# Reading a nanobody interface on a polyketide cyclase

The nanobody covers a surface of a bacterial polyketide cyclase where loops, strands and a helix bring hydrophobic and acidic side chains together. All structures and binding effects here are computed estimates, untested by experiment.

Target sequence: MMQVQHVSRYIHRSPSEVQAFAANPANLPQWAAGLAGSEVTRDGERWLATAPFGRVSIRFCADNPFGVMDHDVELEDGTLFHNPMRVVPNGEGSELTFTLFRQADMSDEQFAADRQAVENDLETLKALLEGPAATSES

Starting nanobody: QVQLVESGGGLVQAGGSLRLSCAASGSILSFGAMGWYRQAPGKERELVAAIRIGSGRTYYADSVKGRFTISRDNAKNTVYLQMNSLKPEDTAVYYCAARGVRTLLAYWGQGTQVTVSS

In silico complex, binder last:
Amino acid sequence: MMQVQHVSRYIHRSPSEVQAFAANPANLPQWAAGLAGSEVTRDGERWLATAPFGRVSIRFCADNPFGVMDHDVELEDGTLFHNPMRVVPNGEGSELTFTLFRQADMSDEQFAADRQAVENDLETLKALLEGPAATSES
Amino acid sequence: QVQLVESGGGLVQAGGSLRLSCAASGSILSFGAMGWYRQAPGKERELVAAIRIGSGRTYYADSVKGRFTISRDNAKNTVYLQMNSLKPEDTAVYYCAARGVRTLLAYWGQGTQVTVSS
């Protein structure tokens, strides 16, 4: 059993809009700071990014109408991050939840930093979806 | 913003030793990994050694195994590379790098020159 924390944000957009954007792996560099500045390219059923500490593969769950955006990120050293993400209706908008698992060898400091990174990522995603860039065609 | 500052480079004769230091501007305890890269003129930057901060597990390139040792001092927020039995092919600029737990991009130092003469 792993320690878990749920991190959530309200986003004033429909659940389908949130899912369409956040479940697209090509969009990850826009909001996931861990991939910022990287190029994410499709390779069959997975997506690849090249990073200084090695290559990273990303797999999203199958397309679905249920707001499920679960994805796995595997580092070159075999470290696997399982990232369950869900979006559900909340009033006129959405509640987006990220389930953060503590890996067996994480220190308290690493887990706290990882939580903060996820909190920052969700805040960035919220800002993108609610801001002019998300609604602008020009 | 984390800053990494390398020191300990210099000129040394083949067979000699050097110890590189990489001081971080903040605590290293929250990083996922830290490591050392090197780049010789006209060559690609290559990973030389790395340490995962949580587990302490180390990685070494085949070309340096048995000669180089990576270690850390958490109290000083510093990572070390002890380089023994140096060879002319070890001549390069050595860069310290660090990444967060899930962050793919590295923080980089400015580098320190290591020159190994025959």

Numbering is sequential along each chain, with no antibody scheme. Substitutions are always in the binder, and target residues are marked as such. Each variant is made from and compared with the reference, the best design so far, initially the starting nanobody.

## 1. What does T103->Q do?

T103, in CDR3, rests against target G34.

Prediction: Binding is unchanged, and the reference stays. Glutamine keeps that contact, suggesting room for either polar side chain.

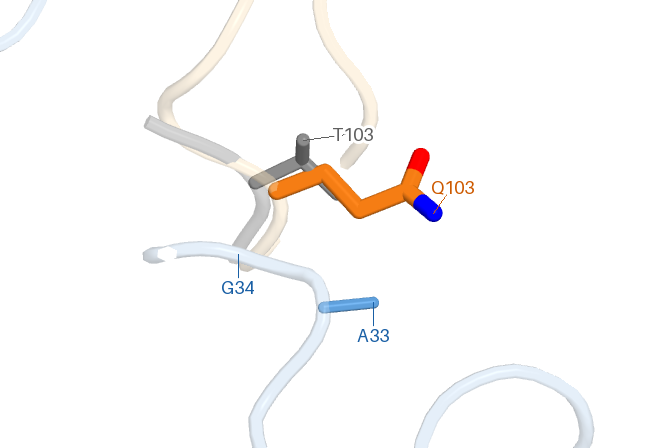
T103->Q near target A33 and G34, with the old side chain gray, the new orange and the target blue. Each close-up shows one of several predicted models, with close polar atoms joined by dashes; a bond that most other predictions lack is treated as absent in the text.

## 2. How does V101->A fare?

V101, in CDR3, packs against target F81, Q110 and D114.

Prediction: The variant comes out behind and is dropped. Alanine touches only target M106, and binder L104 loses its backbone hydrogen bond to target G34. Valine's branches probably fill space that helps seat the loop.

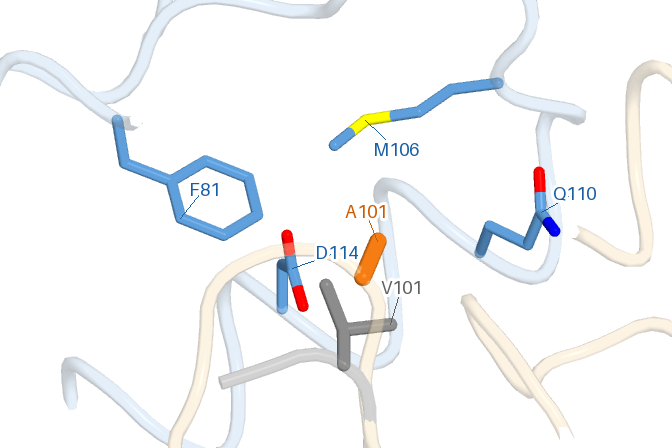
V101->A with target F81, M106, Q110 and D114.

## 3. What follows from S30->H?

S30, in CDR1, lies against E109 on the target's helix.

Prediction: The substitution is neutral and is not kept. Histidine makes the same contact, so the ring appears to add little.

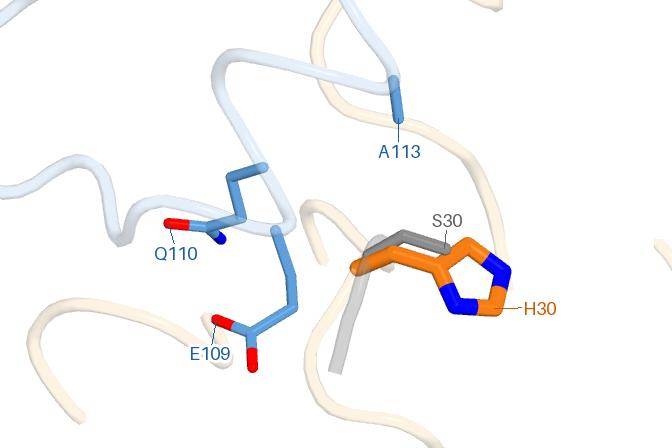
S30->H with target E109, Q110 and A113.

## 4. What does R102->D do?

R102, in CDR3, forms a salt bridge with target D114, hydrogen-bonds to target N83 and packs against target F81 and V118.

Prediction: The variant is expected to bind far more weakly and is dropped. It has no reliably modelled pose. Aspartate lacks arginine's reach and would bring a negative charge toward target D114, a likely mismatch.

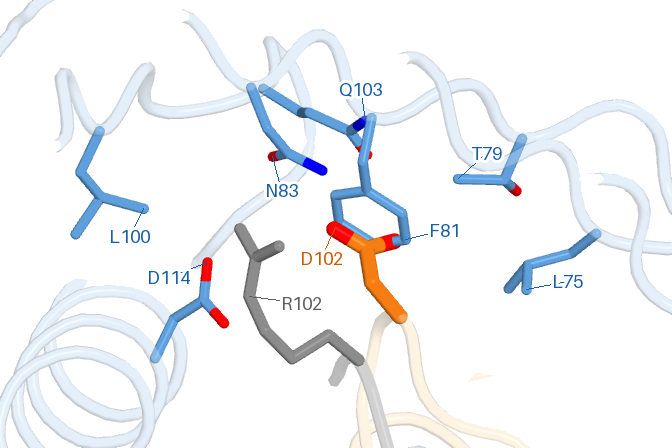
R102->D, laid onto the earlier pose, near target F81, N83 and D114.

## 5. How does F31->Y fare?

F31, in CDR1, hydrogen-bonds to target Q110 through its backbone.

Prediction: Binding is unchanged, so phenylalanine stays. Tyrosine keeps the bond, which presumably depends little on an added ring hydroxyl.

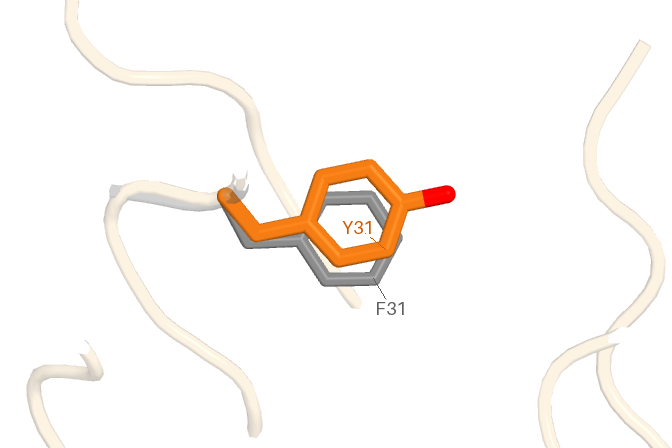
F31->Y, with no target residue close enough to draw.

## 6. What follows from I53->F?

I53, in CDR2, only grazes target Q110.

Prediction: The variant binds more tightly and becomes the reference. The new residue's backbone hydrogen-bonds to target Q110, and binder L47 gains packing against target F53, though binder T103 and L104 lose some contacts. The ring may help indirectly, by positioning CDR2.

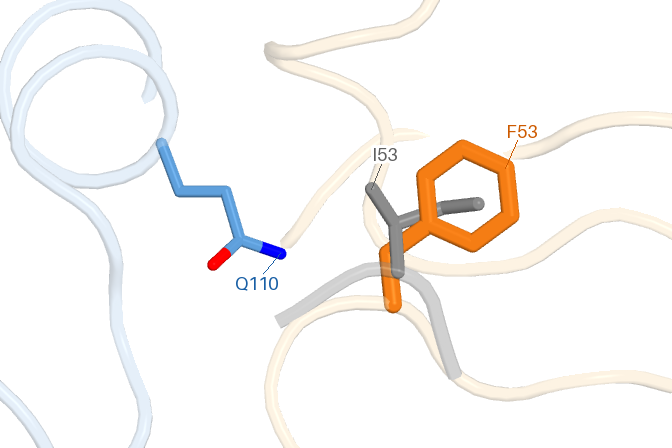
I53->F beside target Q110.

## 7. What does A106->L do?

A106, in CDR3, packs against target P52.

Prediction: The substitution is neutral and is not kept. Leucine finds no lasting contact, and binder W108 leaves target P52. A new hydrogen bond from binder Y37 to the backbone of target F53 may compensate.

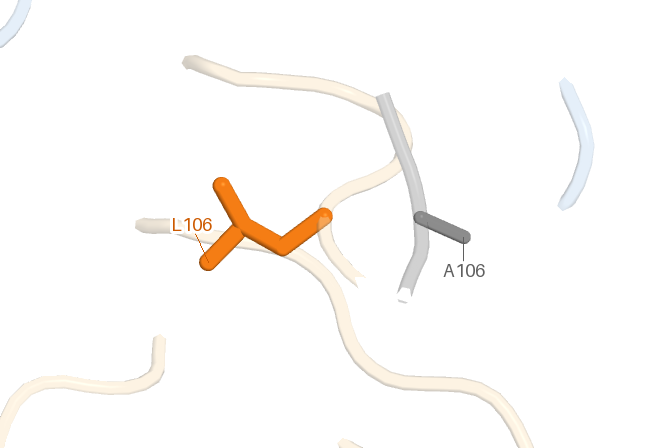
A106->L, the old binder laid onto the new pose, with no target residue close enough to draw.

## 8. How do L105->M and A106->W fare together?

These CDR3 neighbors touch target A36 and P52, respectively.

Prediction: Binding is reduced, and both are dropped. Methionine only brushes target F53, and tryptophan finds no stable partner. The pose shifts, giving binder R99 a salt bridge to target D77 but separating binder Y37 from target P52. The added bulk may fit poorly, though neither substitution is tested alone.

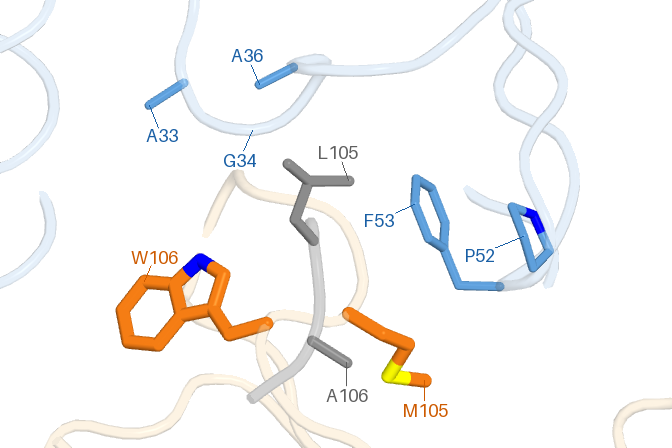
L105->M and A106->W near target A36, P52 and F53.

## 9. How do L29->S and L105->P fare together?

L29, in CDR1, packs against target E109, while L105, in CDR3, contacts target A36.

Prediction: The pair is beneficial, and the variant becomes the reference. Serine hydrogen-bonds to target E109, plausibly suiting a carboxylate better than leucine does. Proline only skims target F53 but may restrain CDR3. In a shifted pose, the binder's framework residues Y37 and L47 reach target E76, and its R45 meets target F53. The two substitutions' contributions cannot be separated.

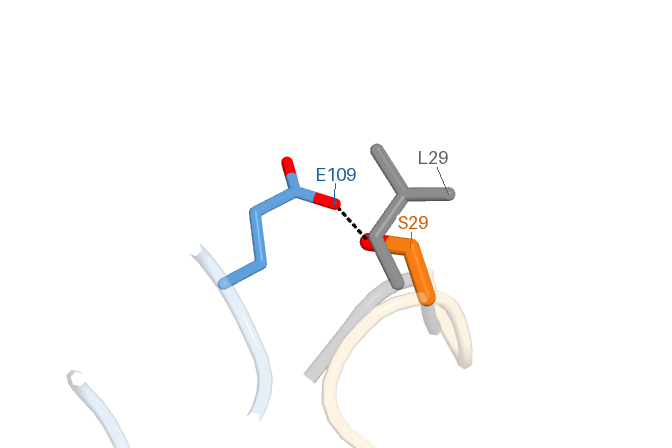
L29->S beside target E109.

## 10. What follows from F53->L with V101->Y?

Binder F53 now lightly touches target D105 and Q110. V101 packs against target F81, Q110 and D114.

Prediction: The variant comes out behind and is dropped. Leucine grazes target Q110. Tyrosine packs against target F81, Q103 and M106 and hydrogen-bonds to target D105, but binder Y37 and R52 lose hydrogen bonds to target E76 and Q103, respectively. Tyrosine may be too large here, although losing the CDR2 ring could also be responsible.

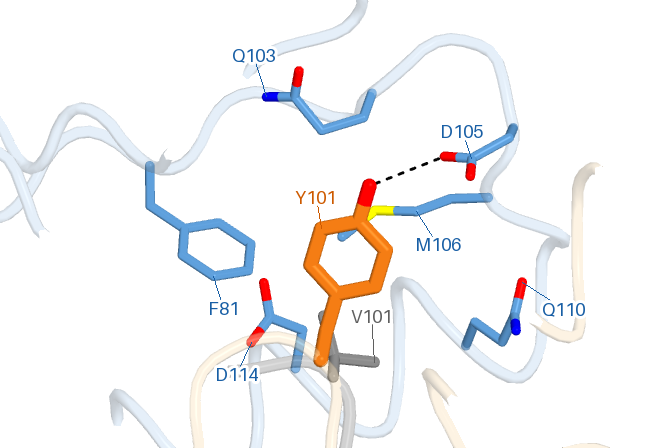
V101->Y with target F81, Q103, D105, M106, Q110 and D114.

## 11. What do R99->A and P105->L do?

R99, in CDR3, now packs against target L75, forms a salt bridge with target D77 and hydrogen-bonds to target T79. P105 sits lightly on target F53.

Prediction: Binding is greatly reduced, and both are dropped. No dependable pose emerges. Earlier designs accommodate leucine at 105, so the loss of arginine's charge and reach is the likelier, though unproven, cause.

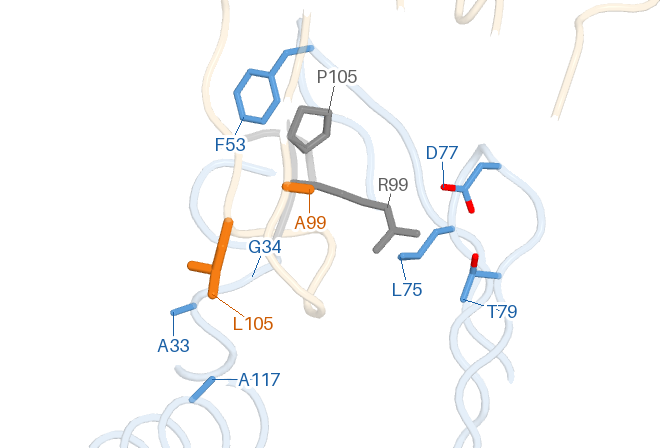
R99->A and P105->L, laid onto the earlier pose, near target F53, L75, D77 and T79.

## 12. How do S55->R and R102->L fare together?

S55, in CDR2, hydrogen-bonds to target D105. R102 still engages target F81, N83 and D114.

Prediction: The pair is strongly deleterious and is dropped. The new arginine hardly reaches target D105, and binder R52 loses its salt bridge to that residue. Leucine packs against target L100, Q103, M106 and D114 and makes a backbone hydrogen bond to the last, but cannot pair with its charge. Lost polar interactions at either site could explain the result.

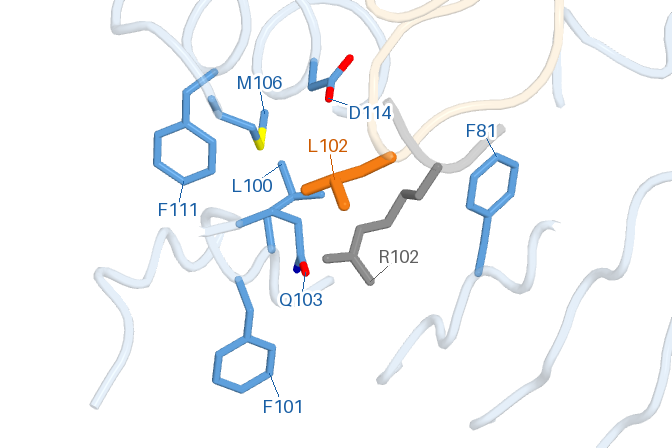
R102->L, the old binder laid onto the new pose, near target F81, L100, M106 and D114.

## 13. What does G32->L do?

G32, in CDR1, makes only faint contact with target Q110.

Prediction: The variant binds much more weakly and is dropped. Leucine merely brushes target D105, M106 and Q110, while binder Y37 and R45 lose their contacts with target E76 and F53, respectively. These changes hardly explain so large an effect; the loop may need glycine's small size or backbone freedom.

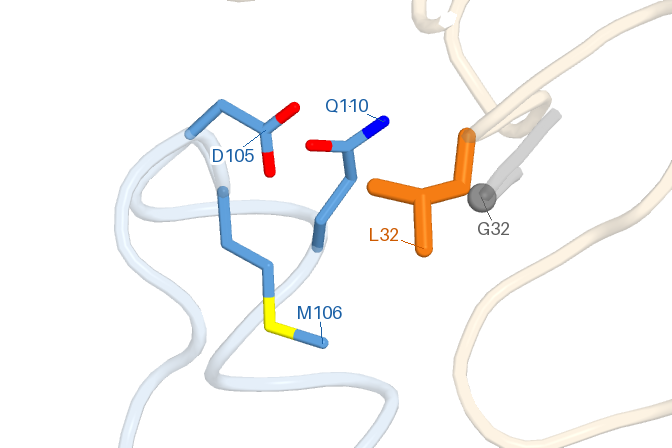
G32->L with target D105, M106 and Q110.

## 14. What follows from R99->L with R102->Y?

These CDR3 arginines form salt bridges with target D77 and D114, respectively.

Prediction: The variant falls far behind and is dropped. Its placement on the target is uncertain. Neither replacement offers a positive charge, a probable cause consistent with every other variant at these positions.

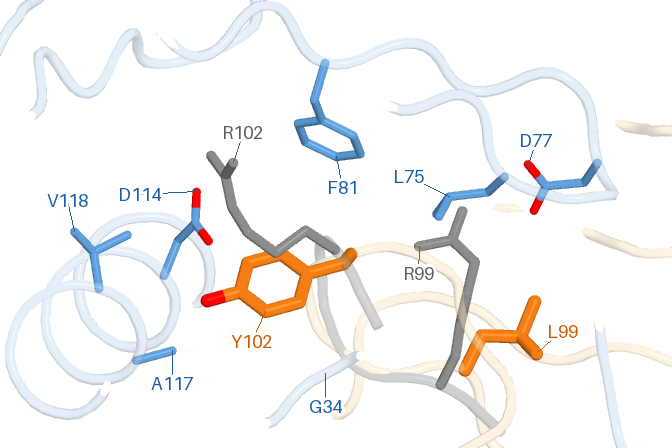
R99->L and R102->Y, laid onto the earlier pose, near target L75, D77, F81 and D114.

## 15. How does A98->L fare?

A98, in CDR3, has no consistent contact with the target.

Prediction: The substitution is expected to enhance affinity, and the variant becomes the reference. Leucine makes no lasting contact either, yet binder Y37 gains packing against target F53 and G54, and binder R52 hydrogen-bonds to target T79. Leucine may support the loop from within the nanobody.

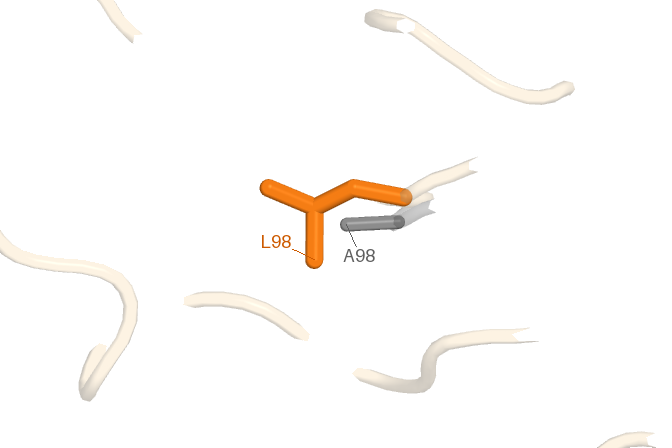
A98->L, with no target residue close enough to draw.

## 16. What do A50->H and Y59->E do?

In CDR2, A50 grazes target D77, and Y59 packs against it.

Prediction: Binding is reduced, and both are dropped. Histidine packs against target D77, but glutamate makes no stable contact, and binder L47 loses that aspartate too. Like charges may repel, although histidine's bulk could contribute.

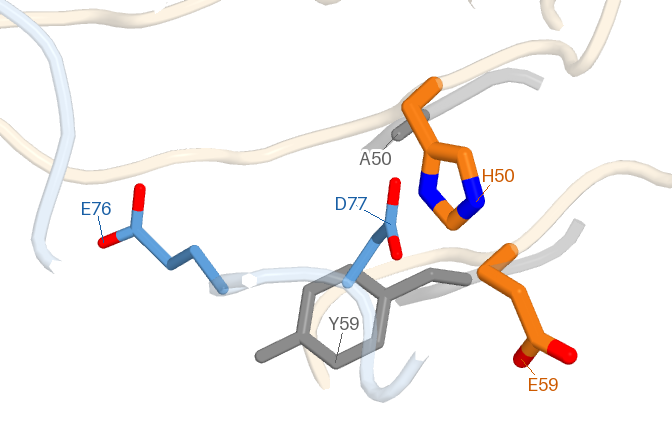
A50->H and Y59->E with target E76 and D77.

## 17. What follows from L104->A?

L104, in CDR3, packs against target L35, A51, G54, R55 and V56, and shares a backbone hydrogen bond with target G34.

Prediction: The variant binds more weakly and is dropped. Alanine just touches target G34, and binder Y37 loses its packing against target F53 and G54. A methyl group is probably too small for this largely hydrophobic niche.

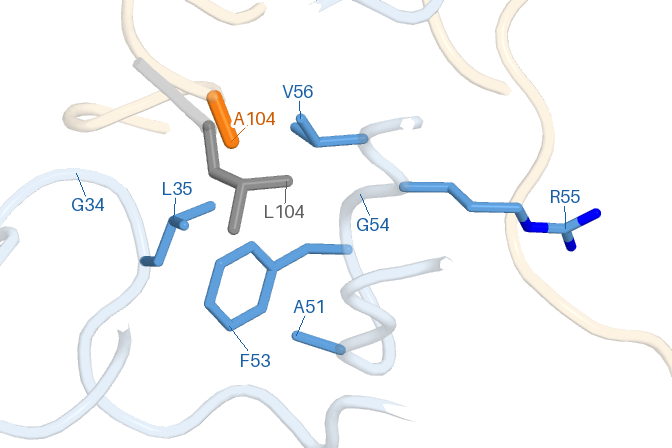
L104->A with target G34, L35, A51, F53, G54, R55 and V56.

## What this target wants from a binder

The best design is variant 15, carrying L29->S, I53->F, A98->L and L105->P. It has a confidently modelled interface and is predicted to bind far more tightly than the starting nanobody.

Final sequence: QVQLVESGGGLVQAGGSLRLSCAASGSISSFGAMGWYRQAPGKERELVAAIRFGSGRTYYADSVKGRFTISRDNAKNTVYLQMNSLKPEDTAVYYCALRGVRTLPAYWGQGTQVTVSS

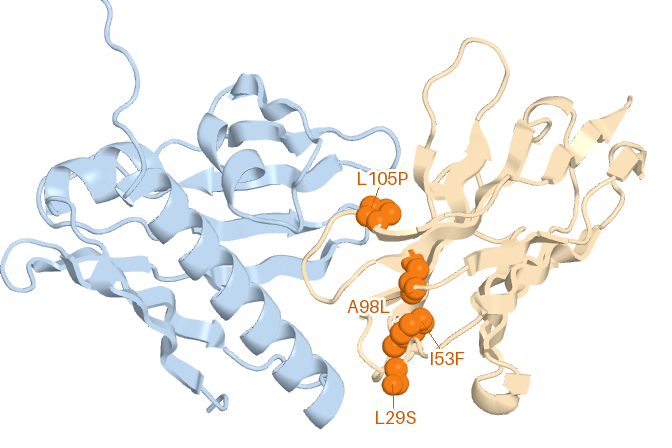
The final complex, with the target pale blue, the binder pale orange and the substituted side chains as orange spheres.

The predictions favor a CDR3 that combines positive charge with fitted hydrophobic packing: R102 facing target D114, R99 facing target D77, a compact V101 against target F81, and L104 filling the niche by target L35 and V56. The evidence for R99 comes only from paired substitutions.

Around this core, the favored design has polar partners for the target's acids: binder S29 for E109, Y37 for E76, and R52 and S55 for D105. Its framework and P105 surround target F53. The predictions also favor phenylalanine at binder position 53 and leucine at 98, probably for shaping the loops, and proline at 105 in combination with S29. Binder positions 30, 31 and 103 tolerate the substitutions tried.

The predictions argue against removing the CDR3 arginines, shrinking V101 or L104, or replacing G32 with a bulky residue. Less certainly, they disfavor large aromatics at binder positions 101 and 106 and an acidic side chain near target D77.